# Reshaping a minibinder against a DUF4440 protein

An arginine sits on a helix of the target, with a tyrosine next to it and an aspartate one turn away. Its side chain offers a binder both a positive tip to pair with and a long carbon stem to lean on. The target is a DUF4440 domain-containing protein from Bacillaceae, and the binder is an 86-residue minibinder with two helices.

Target sequence: MKRLSIFIMLLLVLTACGSSDPEELTLLEGEQADEVADYLRSYKENMIESVNTGDFNNLEPYLITNNSFYHSLRRYTSDLHGEGTTKQLNQFDVNAVYEDEIGEIHADVDEMVTLYERGEESEIFRELRFELVRGGDDSLRIVTIKERK

Starting binder: NDIIRIIRRILKAIVNRYLQRVDEQENDVGYQQRRLQHEQRRQPPTPQQRQRQQQLQRQLQQQLQRLQQQRRRLEIILRIIDYILN

Predicted structure:
């Protein structure tokens, strides 16, 4: 009786399908967290410059070439620039930086951006999670950006 | 014309929502691939584990290719919208 109940509970755990999200996140503090935060602020400055100037080249060092995020970001920046939209960064707060069980980096960021199009302003606030990996030289690369729930 | 611009924006928003779903699925596949690589690096696999890992790698690669096809189709639709309604 007791051993059967334990086995059934283990089976229920094993049938938990599927999110590929990390199971454990460990908070990073100090220099490691500061390195990631500074890197992400630099990324954001270059992303805004890319929208405003139409030049994607300065973003390439932050990205993994030809993944889904790379294509989406290239299209996004090109579309906004082609429509004459410019961006201004109002807020970029890196609230927490984590490492997951396979050594990849997750950063929670709150951002506020003003978009200017045809003389109109709109403010957009987003709660984001950046996913990053370390490349061959331990350099950081952004894999994707997700909105937090 | 403002009406055409509004219609273009609405259609692109719909397609971009589908693209967001594809991007999330592709990211999930990518994470599973990197998790598998991490496991292989940390523990040398037994012959049975190697066969299972190879099967999983093929399944993930097939799913990735299907998602990339879906993304390309949606990107073509975006180009058509821009071409017709610009």
């Amino acid at each position: 009786m007791k051993r059967l109940s334990i086995f059934i509970m283990l089976l229920l755990v094993l049938t938990a399908c599927g999110s590929s999200d990390p199971e454990e996140l460990t908070l990073l503090e100090g220099e490691q967290a500061d390195e990631v935060a500074d890197y992400l602020r630099s990324y954001k400055e270059n992303m805004i410059e890319s929208v405003n100037t139409g030049d994607f080249n300065n973003l390439e060092p932050y990205l993994i070439t030809n993944n889904s995020f790379y294509h989406s970001l290239r299209r996004y920046t090109s579309d906004l620039h082609g429509e004459g939209t410019t961006k201004q960064l109002n807020q970029f707060d890196v609230n927490a930086v984590y490492e997951d069980e396979i050594g990849e980096i997750h950063a929670d960021v709150d951002e506020m951006v003003t978009l200017y199009e045809r003389g109109e302003e709109s403010e957009i606030f987003r709660e984001l999670r950046f996913e990053l990996v370390r490349g061959g030289d331990d350099s950081l690369r952004i894999v994707t950006i997700k909105e937090r729930k | 014309n403002d009406i055409i611009r509004i219609i273009r924006r609405i259609l692109k928003a719909i397609v971009n929502r589908y693209l967001q779903r594809v991007d999330e699925q592709e990211n999930d596949v990518g994470y599973q691939q990197r998790r598998l690589q991490h496991e292989q690096r940390r523990q040398p696999p037994t012959p049975q584990q190697r066969q299972r890992q190879q099967q999983l790698q093929r399944q993930l690669q097939q799913q990735l290719q299907r998602l990339q096809q879906q993304r390309r189709r949606l990107e073509i639709i975006l180009r058509i919208i821009d071409y017709i309604l610009n």

That arginine is the target's Arg75, which initially meets Glu75 and Leu78 on the binder's second helix. The binder's first helix presents positive side chains to target Asp79, Glu104 and Glu117, and also touches target Ser20, Ser68 and Ile102.

All structures and effects on binding here come from a prediction model's assessment of the interface, not from measurement. Each variant is compared with the parent sequence, meaning the best design up to that point.

## 1. R71L

R71L is computed to be unfavorable. On the second helix, binder Arg71 rests against target His71, whereas the shorter leucine only grazes target Ser68. The position may need arginine's reach or its polar tip. The parent sequence stays.

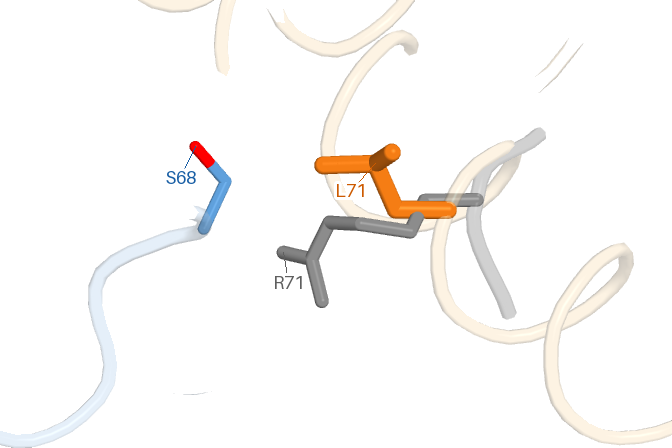
R71L near target Ser68, with the old binder laid onto the new pose: old side chain gray, new one orange, target blue. Only one of the repeated predictions is pictured each time, with dashes for its possible hydrogen bonds; some don't hold up in repeat predictions, and the text doesn't count them.

## 2. R9Q/R34H

The R9Q/R34H variant is predicted to bind far more weakly. In the parent, these first-helix arginines form salt bridges, Arg9 with target Glu117 and Arg34 with target Glu104. Removing positive charge opposite acids is a plausible cause, but the variant cannot be placed reliably on the target, so its contacts are unknown.

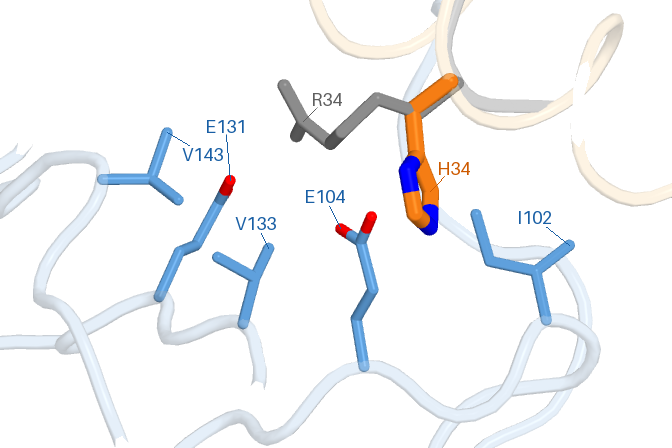
R34H laid onto the earlier pose, near target Ile102, Glu104 and Glu131.

## 3. L78E

Weaker binding is predicted for L78E. Binder Leu78 lies against target Arg75, and glutamate hardly reaches that residue despite its complementary charge. The binder also shifts, losing salt bridges to target Glu117 and Asp79. Nonpolar packing seems more useful here than an added acid.

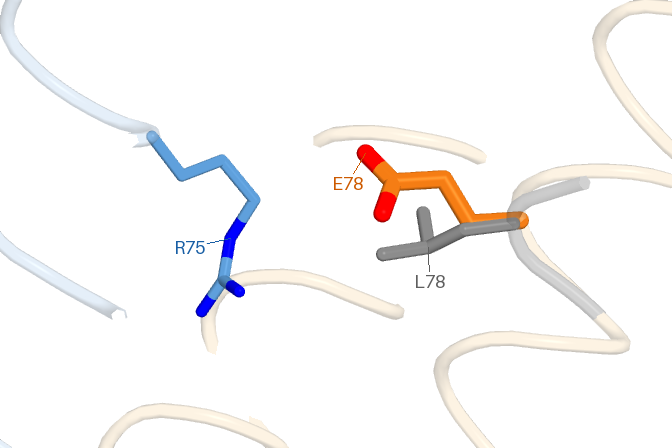
L78E beside target Arg75, with the old binder laid onto the new pose.

## 4. N27S/Y31R

N27S/Y31R is computed to be favorable and becomes the parent sequence. Binder Ser27 keeps asparagine's contact with target Thr144 and adds a hydrogen bond to target Glu131. Where Tyr31 hydrogen-bonded to target Asp100, Arg31 forms salt bridges with the target's Asp100 and Glu101. Binder Asp28 also pairs with target Lys146. Arginine looks well suited to this acidic patch, though either mutation could account for the gain.

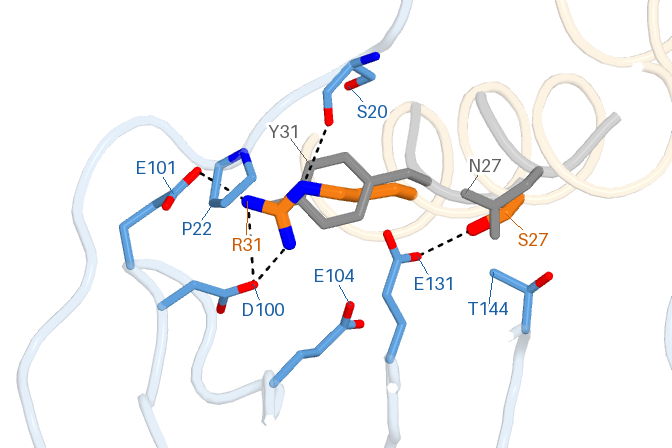
Y31R and N27S among target Asp100, Glu101, Glu131 and Thr144.

## 5. L11I/R71L

With L11I/R71L, the binder is predicted to bind more weakly. Position 11 has no stable target contact in either form. Binder Leu71 still touches target Ser68 but gives up target His71, echoing the loss seen with R71L alone.

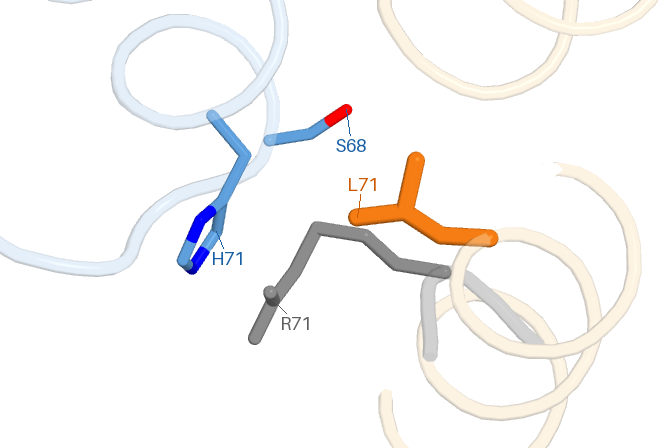
R71L beside target Ser68 and His71.

## 6. H38R/E75I

H38R/E75I is computed to be strongly unfavorable. Binder Arg38 retains histidine's contact with target Ile102 and adds hydrogen bonds to the nearby backbone. Isoleucine, however, cannot keep the salt bridge from binder Glu75 to target Arg75, and binder Leu78 loses that arginine too. These losses may outweigh the new bonds.

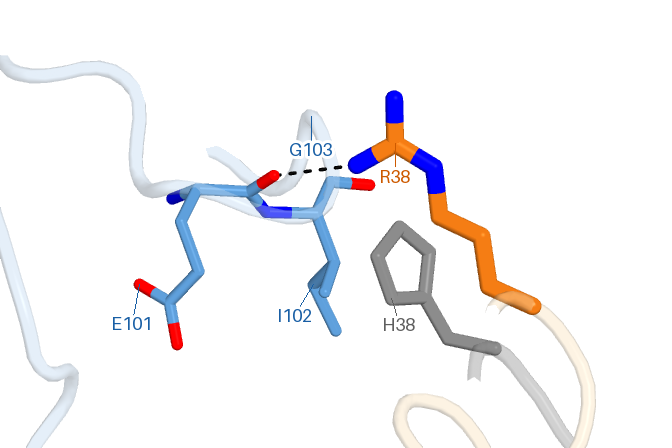
H38R beside target Glu101, Ile102 and Gly103.

## 7. H38R/R71L

The prediction for H38R/R71L is weaker binding. Binder Arg38 sits against target Ile102 as histidine does, while Leu71 again misses target His71. Since R71L is computed to be unfavorable alone, this says little about Arg38.

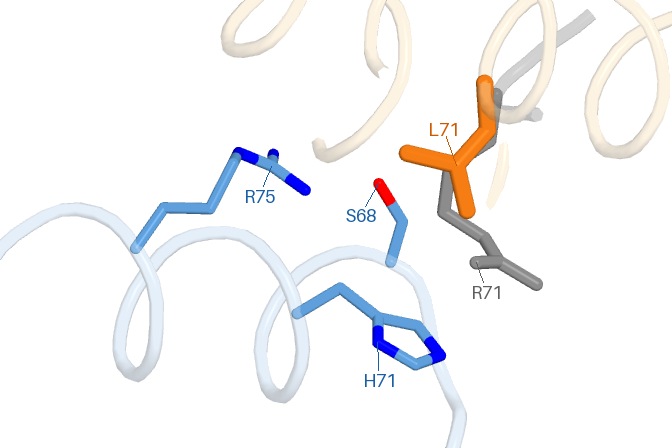
R71L with target Ser68, His71 and Arg75.

## 8. H38Y

H38Y is predicted to bind more tightly and is carried forward. The partner is still target Ile102, but tyrosine's larger ring may cover that nonpolar side chain better. Elsewhere, binder Tyr18 gains contact with target Leu14, and binder Asp23 with target Phe69, so some of the benefit could be indirect.

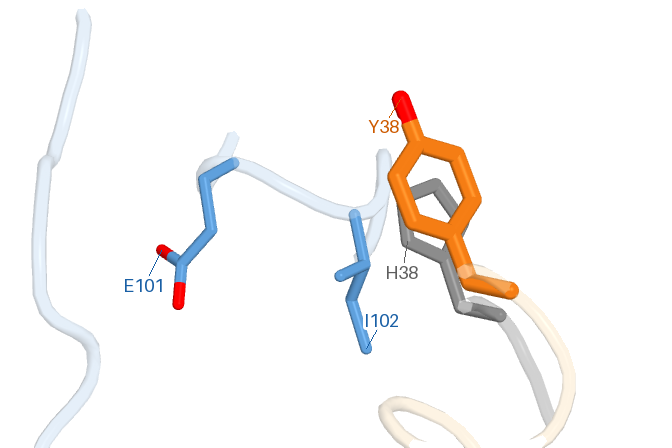
H38Y next to target Glu101 and Ile102.

## 9. Q70M/R71K

Much weaker binding is predicted for Q70M/R71K. Binder Met70 gains contact with target Leu14. Lys71 hydrogen-bonds to the target's Ser68 and Ser72 but loses arginine's packing against Ser68 and His71. The contacts that arrived with H38Y also disappear. Positive charge alone may not be enough at position 71, although the methionine could share the blame.

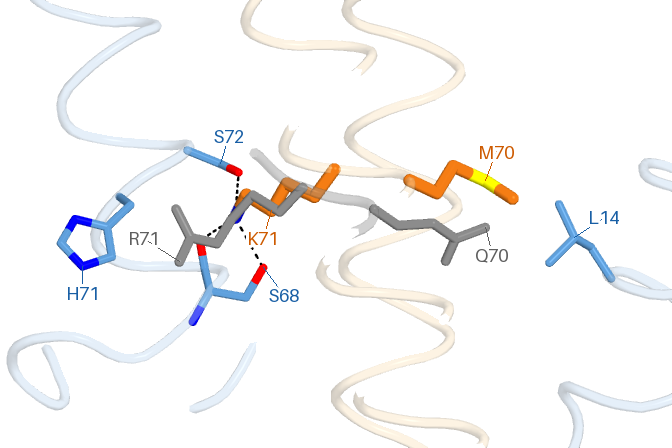
R71K and Q70M with target Leu14, Ser68, His71 and Ser72.

## 10. N16Y/E24D

N16Y/E24D is computed to be favorable, and both mutations enter the parent sequence. Binder Asn16 only brushes target Arg75. Tyr16 lies against the target's Arg75 and Tyr76, and hydrogen-bonds to its Asp79 and the Arg75 backbone. Binder Asp24 simply keeps glutamate's contact with target Lys146. The contacts point toward tyrosine, whose ring and hydroxyl suit this mixed surface, but no variant isolates it.

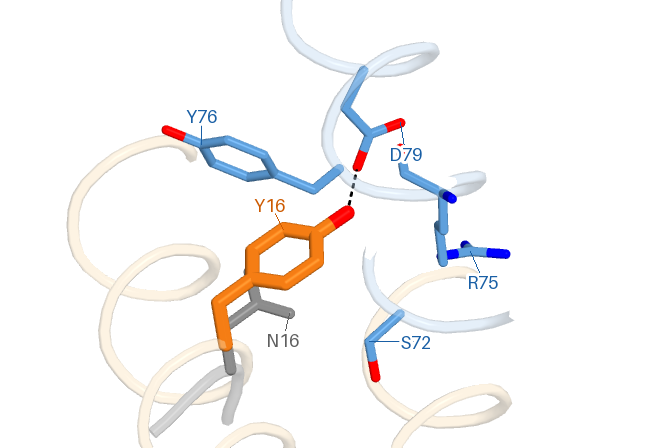
N16Y among target Ser72, Arg75, Tyr76 and Asp79.

## 11. S27N/Q32H

The S27N/Q32H variant is predicted to bind far more weakly. Binder Asn27 keeps serine's contacts with target Glu131 and Thr144, while His32 loses glutamine's contact with target Ser20. Binder Tyr16 also loses its bond to the target's Arg75 backbone. These modest changes do not clearly explain so large a drop.

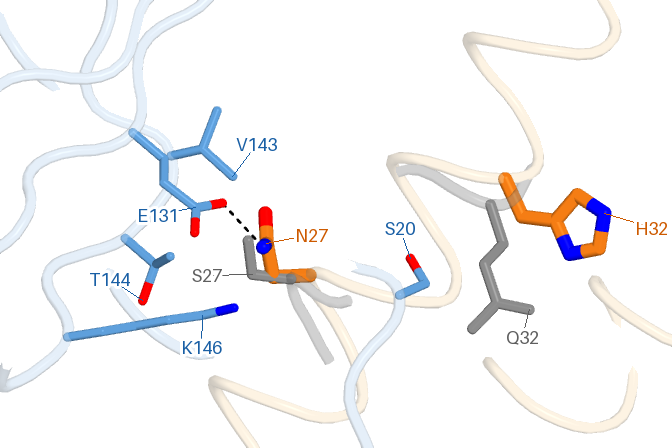
S27N and Q32H near target Ser20, Glu131 and Thr144.

## 12. D24W/Q70K

D24W/Q70K is computed to be roughly neutral and is not kept. Binder Trp24 still touches target Lys146, and adds contact with the target's Glu147 and a hydrogen bond to its Ile145 backbone. Lys70 loses the contact that Gln70 makes with target Leu14 in this parent. The effects may cancel, or both may be small.

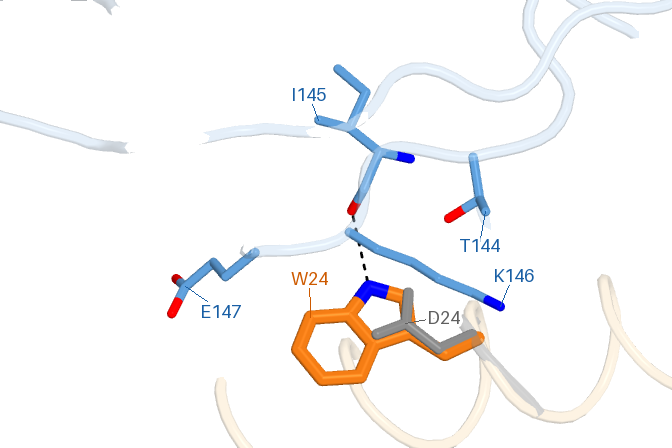
D24W along target Thr144, Ile145, Lys146 and Glu147.

## 13. E26D/D28N

Predicted binding hardly changes with E26D/D28N, so the parent stays. The shorter binder Asp26 touches target Ser68 without bonding to its backbone. Binder Asn28 trades the salt bridge with target Lys146 for hydrogen bonds to target Lys146 and Ser20, suggesting that a neutral polar group can serve here.

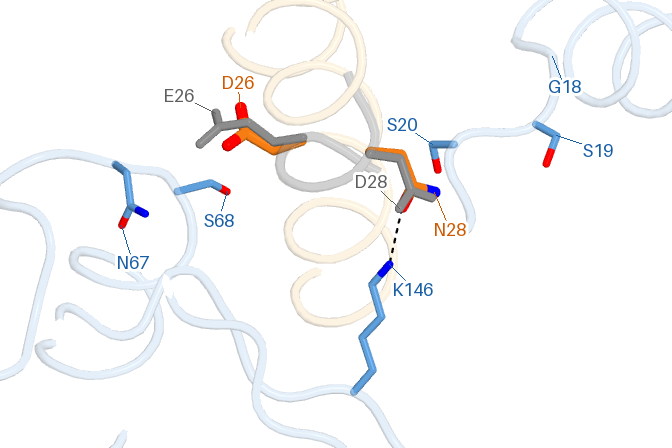
D28N and E26D near target Ser20, Ser68 and Lys146.

## 14. R31I/E75Y

R31I/E75Y is computed to be highly unfavorable. Binder Ile31 forfeits the salt bridges to target Asp100 and Glu101, along with contact with target Pro22. Binder Glu75 makes only glancing contacts in this parent, and Tyr75 adds bonds to the backbone of target His71 and Ser72. Lost charge pairing is a likely explanation, though tyrosine may carry its own cost.

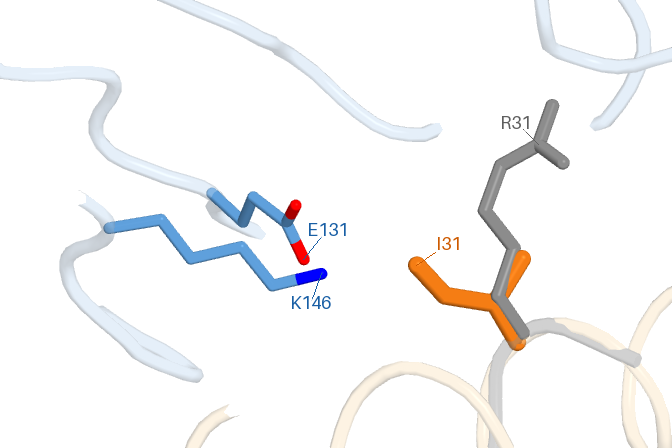
R31I near target Glu131 and Lys146, with the old binder laid onto the new pose.

## 15. S27P/R79L

For S27P/R79L, predicted binding is far weaker. Binder Pro27 loses serine's hydrogen bond to target Glu131, and Leu79 loses a faint contact with target Arg75. The pose shifts, separating binder Arg9 from target Glu117. Proline lacks the backbone hydrogen that helices use for bonding, so it may distort the first helix.

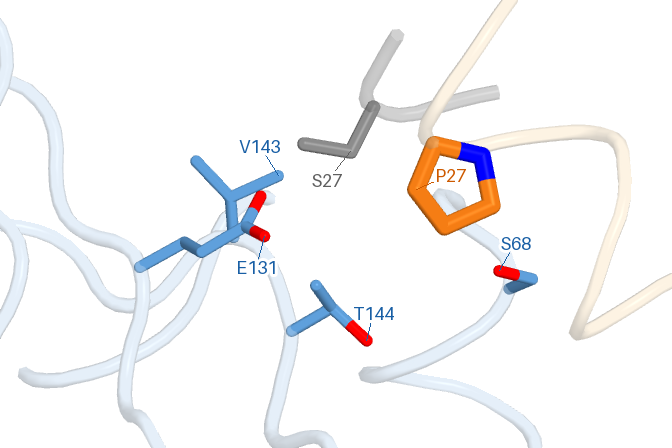
S27P among target Ser68, Glu131, Val143 and Thr144.

## 16. D24P/L74F

D24P/L74F is predicted to bind much more weakly. Binder Pro24 maintains contact with target Lys146, but Phe74 loses leucine's contact with target Leu14. A strained helix, a poorly fitting ring or both could be responsible.

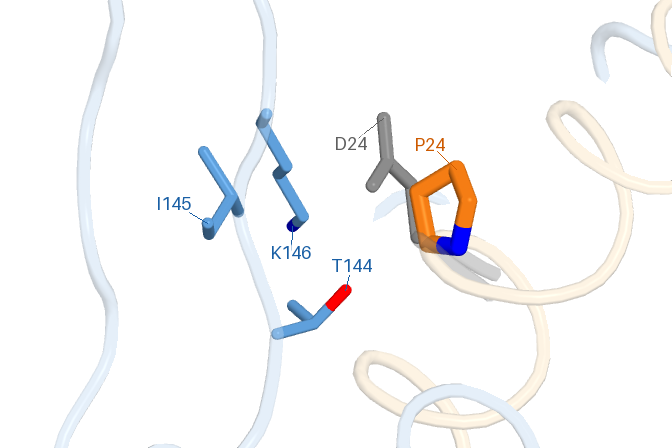
D24P beside target Thr144, Ile145 and Lys146.

## 17. R9K/R17A

R9K/R17A is computed to make little difference, leaving the parent in place. Binder Lys9 keeps the salt bridge to target Glu117 but not to target Glu83, and Ala17 gives up the one to target Glu147. Some salt bridges thus appear dispensable.

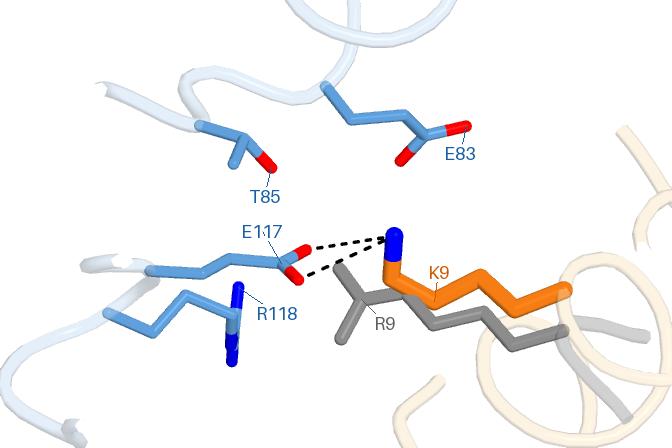
R9K near target Glu83, Glu117 and Arg118.

## The resulting design

The best design is variant 10, which carries N16Y/E24D/N27S/Y31R/H38Y and is predicted to bind far more tightly than the start.

Final sequence: NDIIRIIRRILKAIVYRYLQRVDDQESDVGRQQRRLQYEQRRQPPTPQQRQRQQQLQRQLQQQLQRLQQQRRRLEIILRIIDYILN

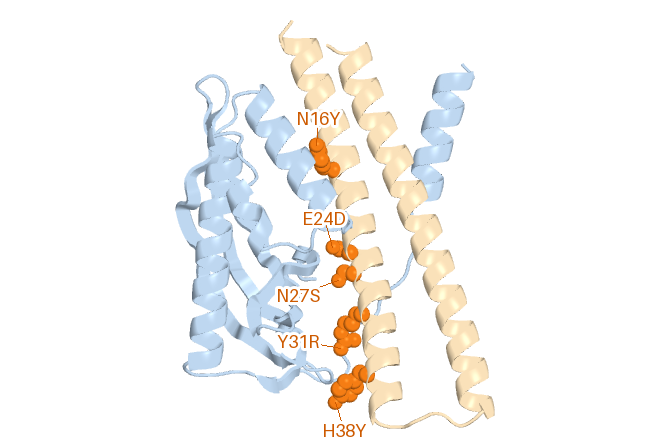
The final complex, with the target pale blue, the binder pale orange and the side chains that differ from the start as orange spheres.

## What this target wants from a binder

The predictions favor a first helix that meets the target's acids with positive charge: arginine or lysine at binder position 9 for Glu117, and arginine at 31 for Asp100 and Glu101 and at 34 for Glu104. They also favor tyrosine at 38 against target Ile102, tyrosine at 16 against target Arg75 and Tyr76, and a small, polar serine at 27 near target Glu131. Of these, only Tyr38 is tested alone.

On the second helix, they favor Arg71 against target His71 and Leu78 against target Arg75, with less direct support for Leu74 against target Leu14. Binder positions 17, 26 and 28 look more forgiving, and 24 appears to accept even tryptophan.

The predictions argue against leucine at binder position 71 and glutamate at 78. From paired mutations, they also caution against proline in the first helix and against removing the positive charges at 9, 31 and 34.